The target is a DUF1572 domain-containing protein from the Bacteroidota/Chlorobiota group, and the sequence may cover only one domain of it.

Target sequence: MIPIPWSSGTPEAYLVGLSISKLKDDYLPRYERCLSELSDKDVWWREHETNNAVGNIILHICGNMRQWVISGVCGAADIRNRPEEFSARKSRSTAELKDLLRSTITEVCAHLERADPADFKRVRSIQSYSVTGLEALYHAVEHCSYHLGQVVYVTKLRTGKDLRFYNL

The starting binder was an 86-residue minibinder: SLSKIDKSIEEIIDVLEFQFFTDPVLFDAEYRFQEIKESSLSDEEKKKQVKKLLKEVIEHVKENFGEEAKADLEKLEKALKELELS

A model of the two together, with the target as the first chain:
């Protein structure tokens, strides 16, 4: 069970705990539900050549999280393959994309759990920006959340299904 | 190692990803810059295409964003100025 961070710690601890909860327990299950509804063909579908397919979006959010959190906040080597995020076409099955996303979010959250939340106030250089670790973390979470909306929309468009994430 | 133009393109892409990923025109521009960077074009032709696209991006930012994007706009304008001088 992921604890709710609202009742304890510093603001940094709250943000880290909330970010882990959002990534692991909110966004990942919703991405996986969308991917479970999309065939290998649908995951690479694009309306126009200049649009990004769901497959490209999954590669992109994984690269973003690796660069901004694993490398940028937590200090690991930056191994992002940004060109692949945009150029890939039918390079991975839906199952492979699900595995990649799950392993990436699991790794991101493991790094965040090990990080000292107080160190998130330190200014870092990421993608030519001087930002605090908190700003970098916020960006990665916001970026992941934004693209989930795109993936949900495309999934509904391609399948016609009501995904029913909430009992409303 | 990256050529000077490829490094300039990466800096532009970084701004677009960090500050403008929710704008559909600028998100599409990120893709277009990536294509130029990965192309087999000469450095001189890359500079020409990058300058043209960057001018379009700068105009879009000026027309659609306010003071919240001032620092980011300055980064893009600096990148354009450096390309024009080189």
């Amino acid at each position: 069970m992921i604890p709710i961070p609202w009742s304890s710690g510093t603001p940094e601890a709250y943000l880290v705990g909330l970010s882990i909860s959002k990534l692991k327990d909110d966004y990942l299950p919703r991405y996986e539900r969308c991917l479970s509804e999309l065939s290998d063909k649908d995951v690479w579908w694009r309306e126009h050549e200049t649009n990004n397919a769901v497959g490209n979006i999954i590669l992109h959010i994984c690269g973003n999280m690796r660069q901004w959190v694993i490398s940028g906040v937590c200090g690991a080597a930056d191994i992002r393959n940004r060109p692949e995020e945009f150029s890939a076409r039918k390079s991975r099955s839906t199952a492979e994309l699900k595995d990649l996303l799950r392993s990436t979010i699991t790794e991101v959250c493991a790094h965040l759990e090990r990080a000292d939340p107080a160190d998130f106030k330190r200014v870092r250089s990421i993608q030519s920006y001087s930002v605090t670790g908190l700003e970098a973390l916020y960006h990665a979470v916001e970026h992941c959340s934004y693209h989930l909306g795109q993936v949900v929309y495309v999934t509904k468009l391609r399948t016609g299904k009501d995904l029913r994430f909430y009992n409303l | 190692s990256l050529s000077k133009i490829d490094k300039s393109i990466e800096e532009i892409i970084d701004v677009l990803e960090f500050q403008f990923f929710t704008d559909p025109v600028l998100f599409d521009a990120e893709y277009r810059f990536q294509e130029i960077k990965e192309s087999s074009l000469s450095d001189e032709e890359k500079k020409k295409q990058v300058k043209k696209l960057l001018k379009e991006v700068i105009e879009h930012v000026k027309e659609n964003f306010g003071e919240e994007a001032k620092a980011d706009l300055e980064k893009l304008e600096k990148a354009l100025k450096e390309l024009e001088l080189s």

The site was mostly helical, with flanking loops and strands. It presented aromatic residues (W68, F86, Y129, Y146), several histidines, and the arginines R80, R82 and R89. The binder met it mainly through its first two helices and the loop between them. All structures and binding effects described here were predicted by a model and are not experimental results. Each trial was compared with the template, meaning the best design up to that point.

## Trial 1: positions 18, 28 and 35

F18Y, D28E and E35R together improved the modelled interface and were carried forward. In the binder's first helix, Y18 kept the phenylalanine's contacts with target W68, Y129 and H139. In the second helix, the longer E28 hydrogen-bonded to target T50, which the aspartate had only grazed. R35 replaced a residue with no steady contact but lay near the like charge of target R89. No single edit could be credited.

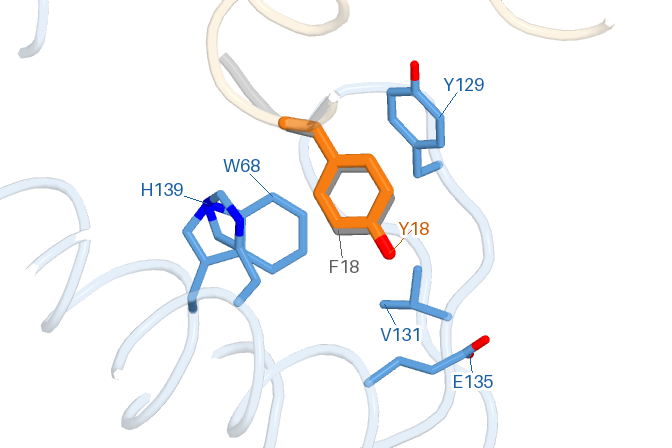
F18Y with target W68, Y129, V131, E135 and H139; close-ups show the old side chain in gray, the new one in orange and target residues in blue. The close-ups each come from a single predicted structure, whose polar contacts are dashed; a bond that most other predictions lack is treated as absent in the text.

## Trial 2: position 15

V15I ranked worse and was dropped. The first-helix valine had rested against target Y129, whereas isoleucine hardly reached it, and binder D14 lost its contacts with target S128. The larger side chain may have shifted how the helix sat.

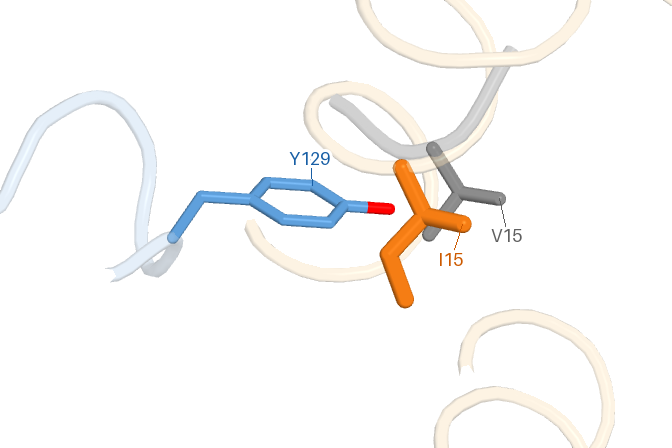
V15I beside target Y129.

## Trial 3: position 67

E67D left the ranking essentially unchanged and was not kept. Neither acid at this binder loop position made lasting contact with the target.

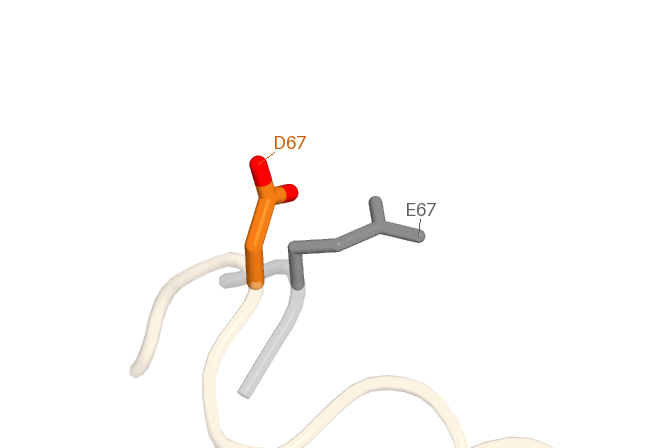
E67D, with no target residue near enough to be drawn.

## Trial 4: position 28

With E28Q, the modelled interface deteriorated, so the template kept its glutamate. Glutamine still lay against target T50 but lost the hydrogen bond to it. A carboxylate is a stronger acceptor than a neutral amide, which may explain the difference.

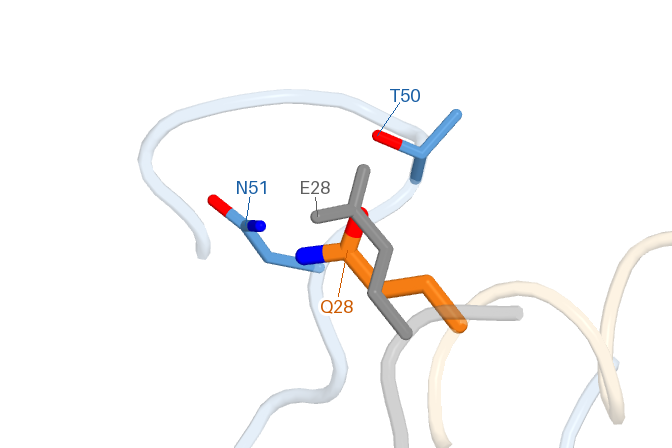
E28Q with target T50 and N51.

## Trial 5: position 17

E17M made the design far less likely to bind, by the model, and was discarded. The first-helix glutamate had lain against target H60, hydrogen-bonded to N64 and Q127, and formed salt bridges with R80 and R82. Methionine could not replace those polar interactions, and the variant could not be placed reliably on the target.

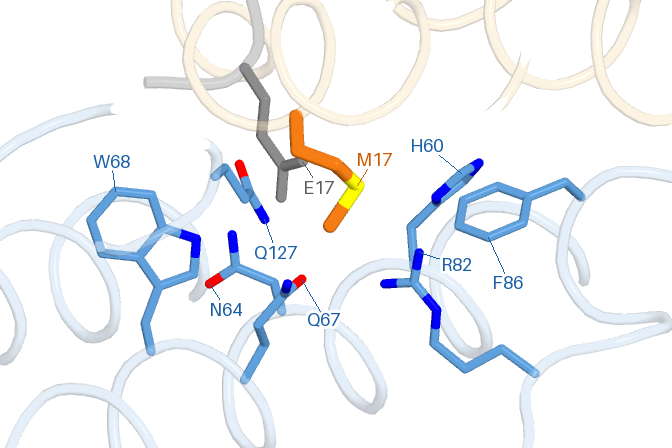
E17M among target H60, N64, W68, R82 and Q127.

## Trial 6: position 31

Y31E ranked about level with the template and was not adopted. Like the tyrosine, this second-helix glutamate contacted target F86, and it added salt bridges to target R46 and R89. These brought no net gain, perhaps because exposed charge pairs must compete with water.

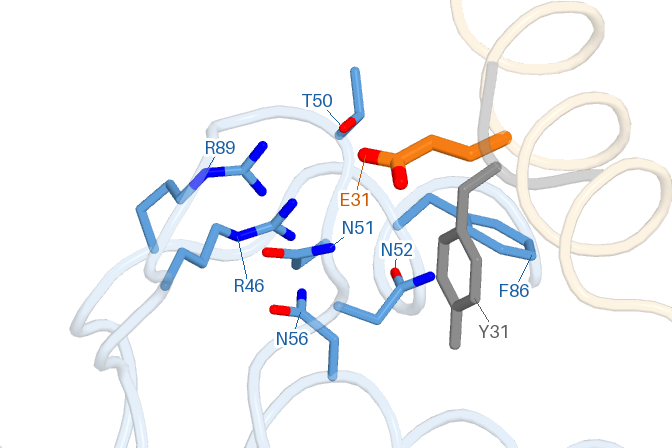
Y31E with target R46, F86, R89 and nearby residues.

## Trial 7: position 34

Q34M was expected to be a stronger binder and became the template. The second-helix glutamine had sat against target P83 and F86. Methionine kept both and also reached R82, while binder I13 lost its contact with that arginine. A flexible, nonpolar side chain plausibly suited the proline and phenyl rings better than an amide did.

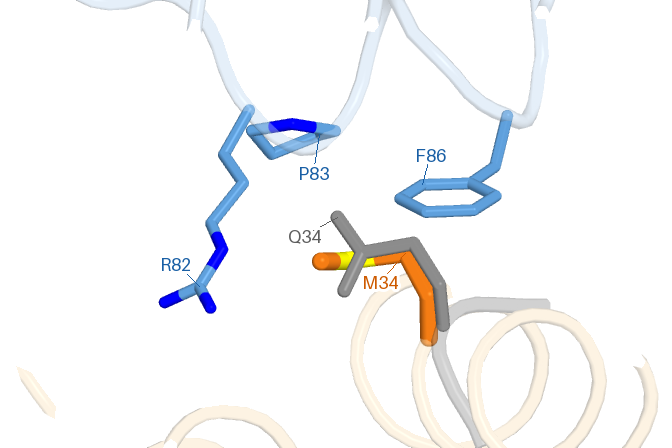
Q34M against target R82, P83 and F86.

## Trial 8: position 38

The modelled interface deteriorated with E38N, which was set aside. Further along the second helix, glutamate had leaned on target P83, but the shorter asparagine only brushed it. Binder F27 also lost contact with target H60. Reach probably mattered, although charge changed too.

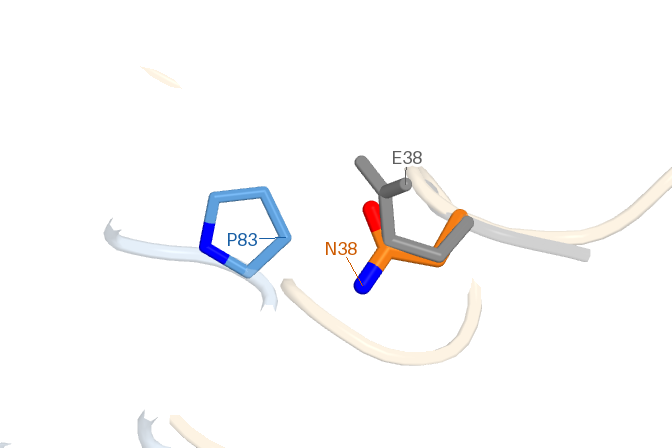
E38N beside target P83.

## Trial 9: position 30

E30R ranked far worse and was discarded, with no dependable binding geometry predicted. The second-helix glutamate had rested on target F86, near R82. A longer, positive side chain there probably brought repulsion or crowding.

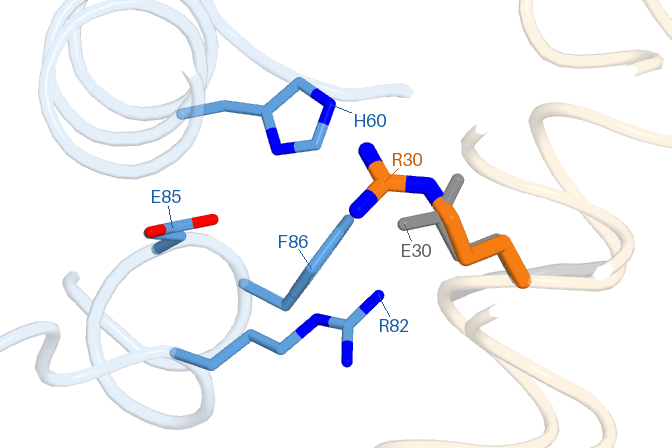
E30R, laid onto the earlier design's pose, with target H60, R82, E85 and F86.

## Trial 10: position 31

Y31G improved the modelled interface and was carried forward. In this template, tyrosine had hydrogen-bonded to target E49 and R89 and lain against T50 and F86, whereas glycine only skimmed N52 and F86. Elsewhere, binder E17 gained hydrogen bonds to target W68 and Q127, and binder F27 reached target I57, although binder E28 and K75 lost contacts.

Removing the side chain may have let the binder settle differently against the site. That would fit the neutral result with glutamate, which still occupied the space.

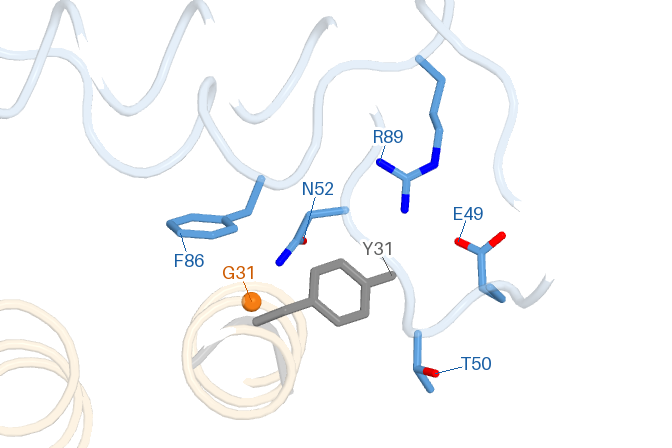
Y31G with target E49, T50, N52, F86 and R89.

## Trial 11: position 28

E28D made no appreciable difference to the ranking, and glutamate stayed. Both acids lay against target T50 and hydrogen-bonded to N51. Taken with E28Q, this suggested that the carboxylate mattered more than side-chain length.

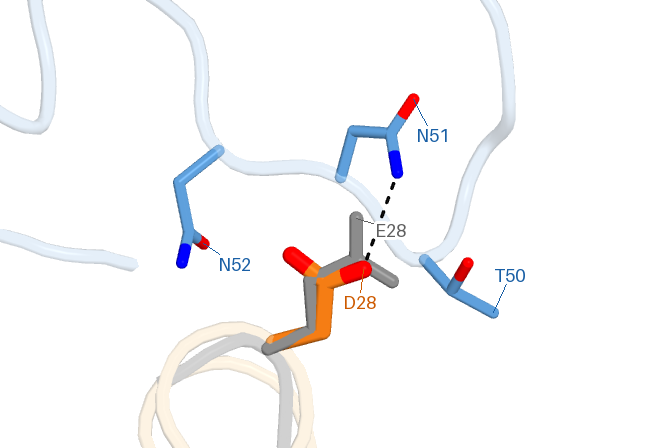
E28D with target T50, N51 and N52.

## Trial 12: position 11

By the model, E11D was less likely to bind, and it was not kept. The first-helix glutamate had made only glancing contact with target S128, and aspartate made no steady contact. Binder D14 also lost its hydrogen bonds to S128, so the cost may have been indirect, possibly reflecting aspartate's lower helix propensity.

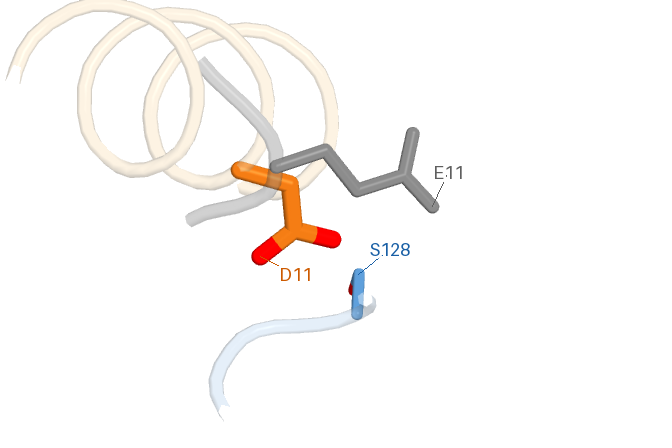
E11D near target S128.

## Trial 13: position 17

E17R was expected to be a far weaker binder and was dropped. The model found no convincing placement for it. Glutamate had been paired with target R80 and R82 and hydrogen-bonded to N64, W68 and Q127. Since neutral methionine had also fared badly, losing this network was probably enough, with repulsion a possible added cost.

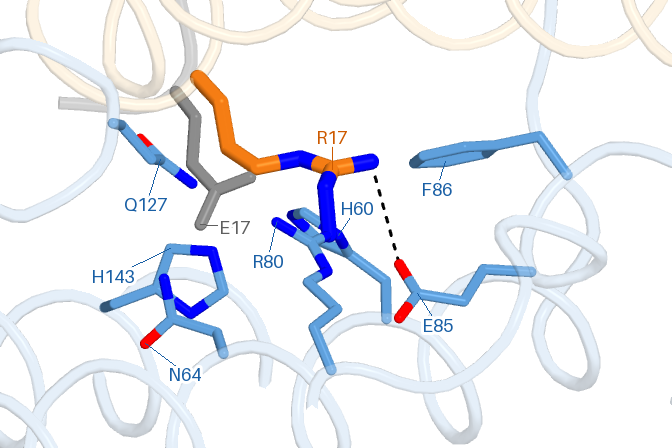
E17R among target H60, N64, R80, Q127 and H143.

## Trial 14: positions 15, 18 and 35

Combining V15N, Y18R and R35L ranked far worse, and none was retained. In the template, V15 had lightly touched target Y129, Y18 had nestled among W68, Y129, V131 and H139, and R35 had hydrogen-bonded to the backbone of T50. The variant's binding geometry was uncertain. Putting a charge into the largely aromatic pocket was a plausible cause, but the edits were not separated.

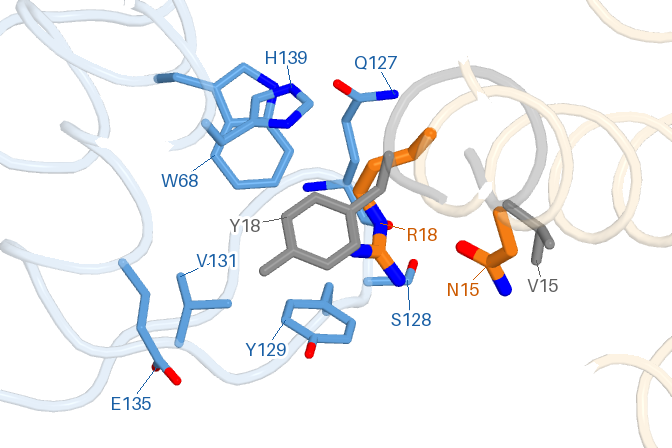
Y18R and V15N with target W68, Y129, V131, H139 and nearby residues.

## Trial 15: position 13

I13A ranked better and became the template. The first-helix isoleucine had made only marginal contact with target R82. With alanine, the binder backbone at positions 13 and 10 hydrogen-bonded to that arginine, and binder E10 formed a salt bridge with it. Binder E28 regained its hydrogen bond to target T50, while E17 lost its bond to W68. The smaller side chain apparently gave R82 room to approach the helix.

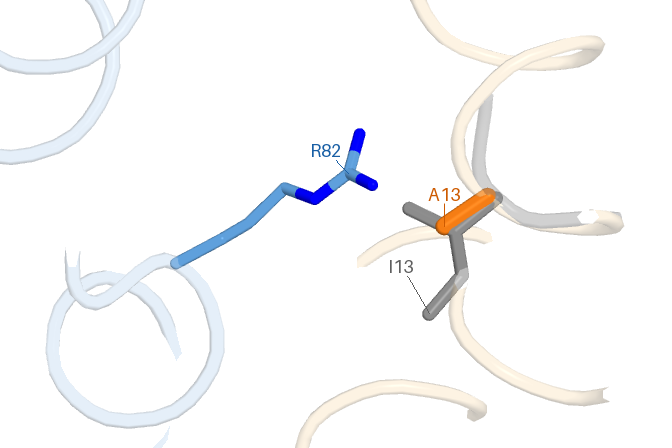
I13A beside target R82.

## Trial 16: position 10

With E10K, the modelled interface was about as good as before, and the edit was not adopted. Lysine gave up the salt bridge and backbone hydrogen bond to target R82, only grazing R82 and S128, and binder D14 loosened its hold on S128. The contacts did not explain why these losses were tolerated.

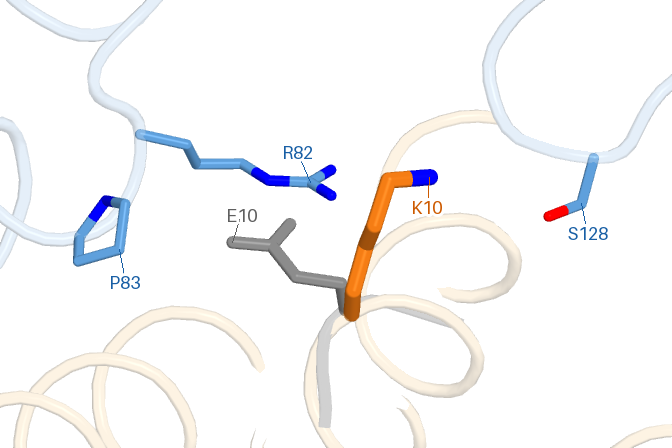
E10K with target R82, P83 and S128.

## The resulting design

The best design overall came from trial 15 and carried I13A, F18Y, D28E, Y31G, Q34M and E35R. It ranked far better than the start, with a confidently predicted interface.

Final sequence: SLSKIDKSIEEIADVLEYQFFTDPVLFEAEGRFMRIKESSLSDEEKKKQVKKLLKEVIEHVKENFGEEAKADLEKLEKALKELELS

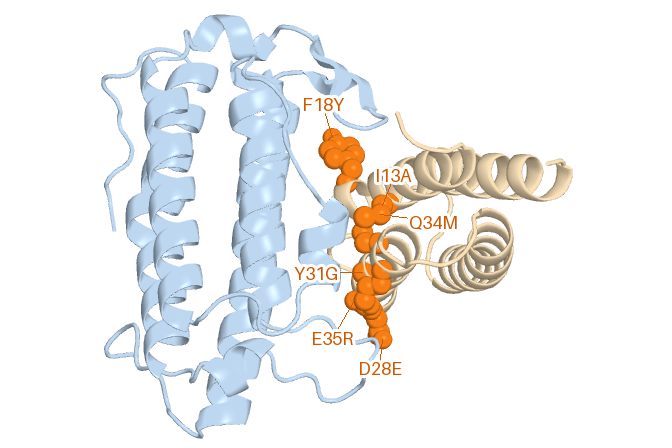
The whole final complex, with the target in pale blue, the binder in pale orange and side chains that differ from the start as orange spheres.

## What the target wants

The predictions favored glutamate at binder position 17, facing target R80, R82 and N64, and at position 30, which also paired with R82 in the final design. They favored either acid at 28 near target T50, methionine at 34 over target P83 and F86, and small residues at 13 and 31. Valine at 15 and glutamate at 11 and 38 outperformed their close substitutes.

Binder Y18 occupied the pocket around target W68 and Y129, F21 lay against target H139, H143 and Y146, and F27 against target I57, H60 and H147. These aromatics appeared to carry much of the modelled interface, though none was tested alone.

The predictions argued most strongly against removing the acid at 17 or placing arginine at 30. Position 67 tolerated a shorter acid and position 10 even a charge reversal, so a modelled salt bridge was not by itself a sign that a residue mattered.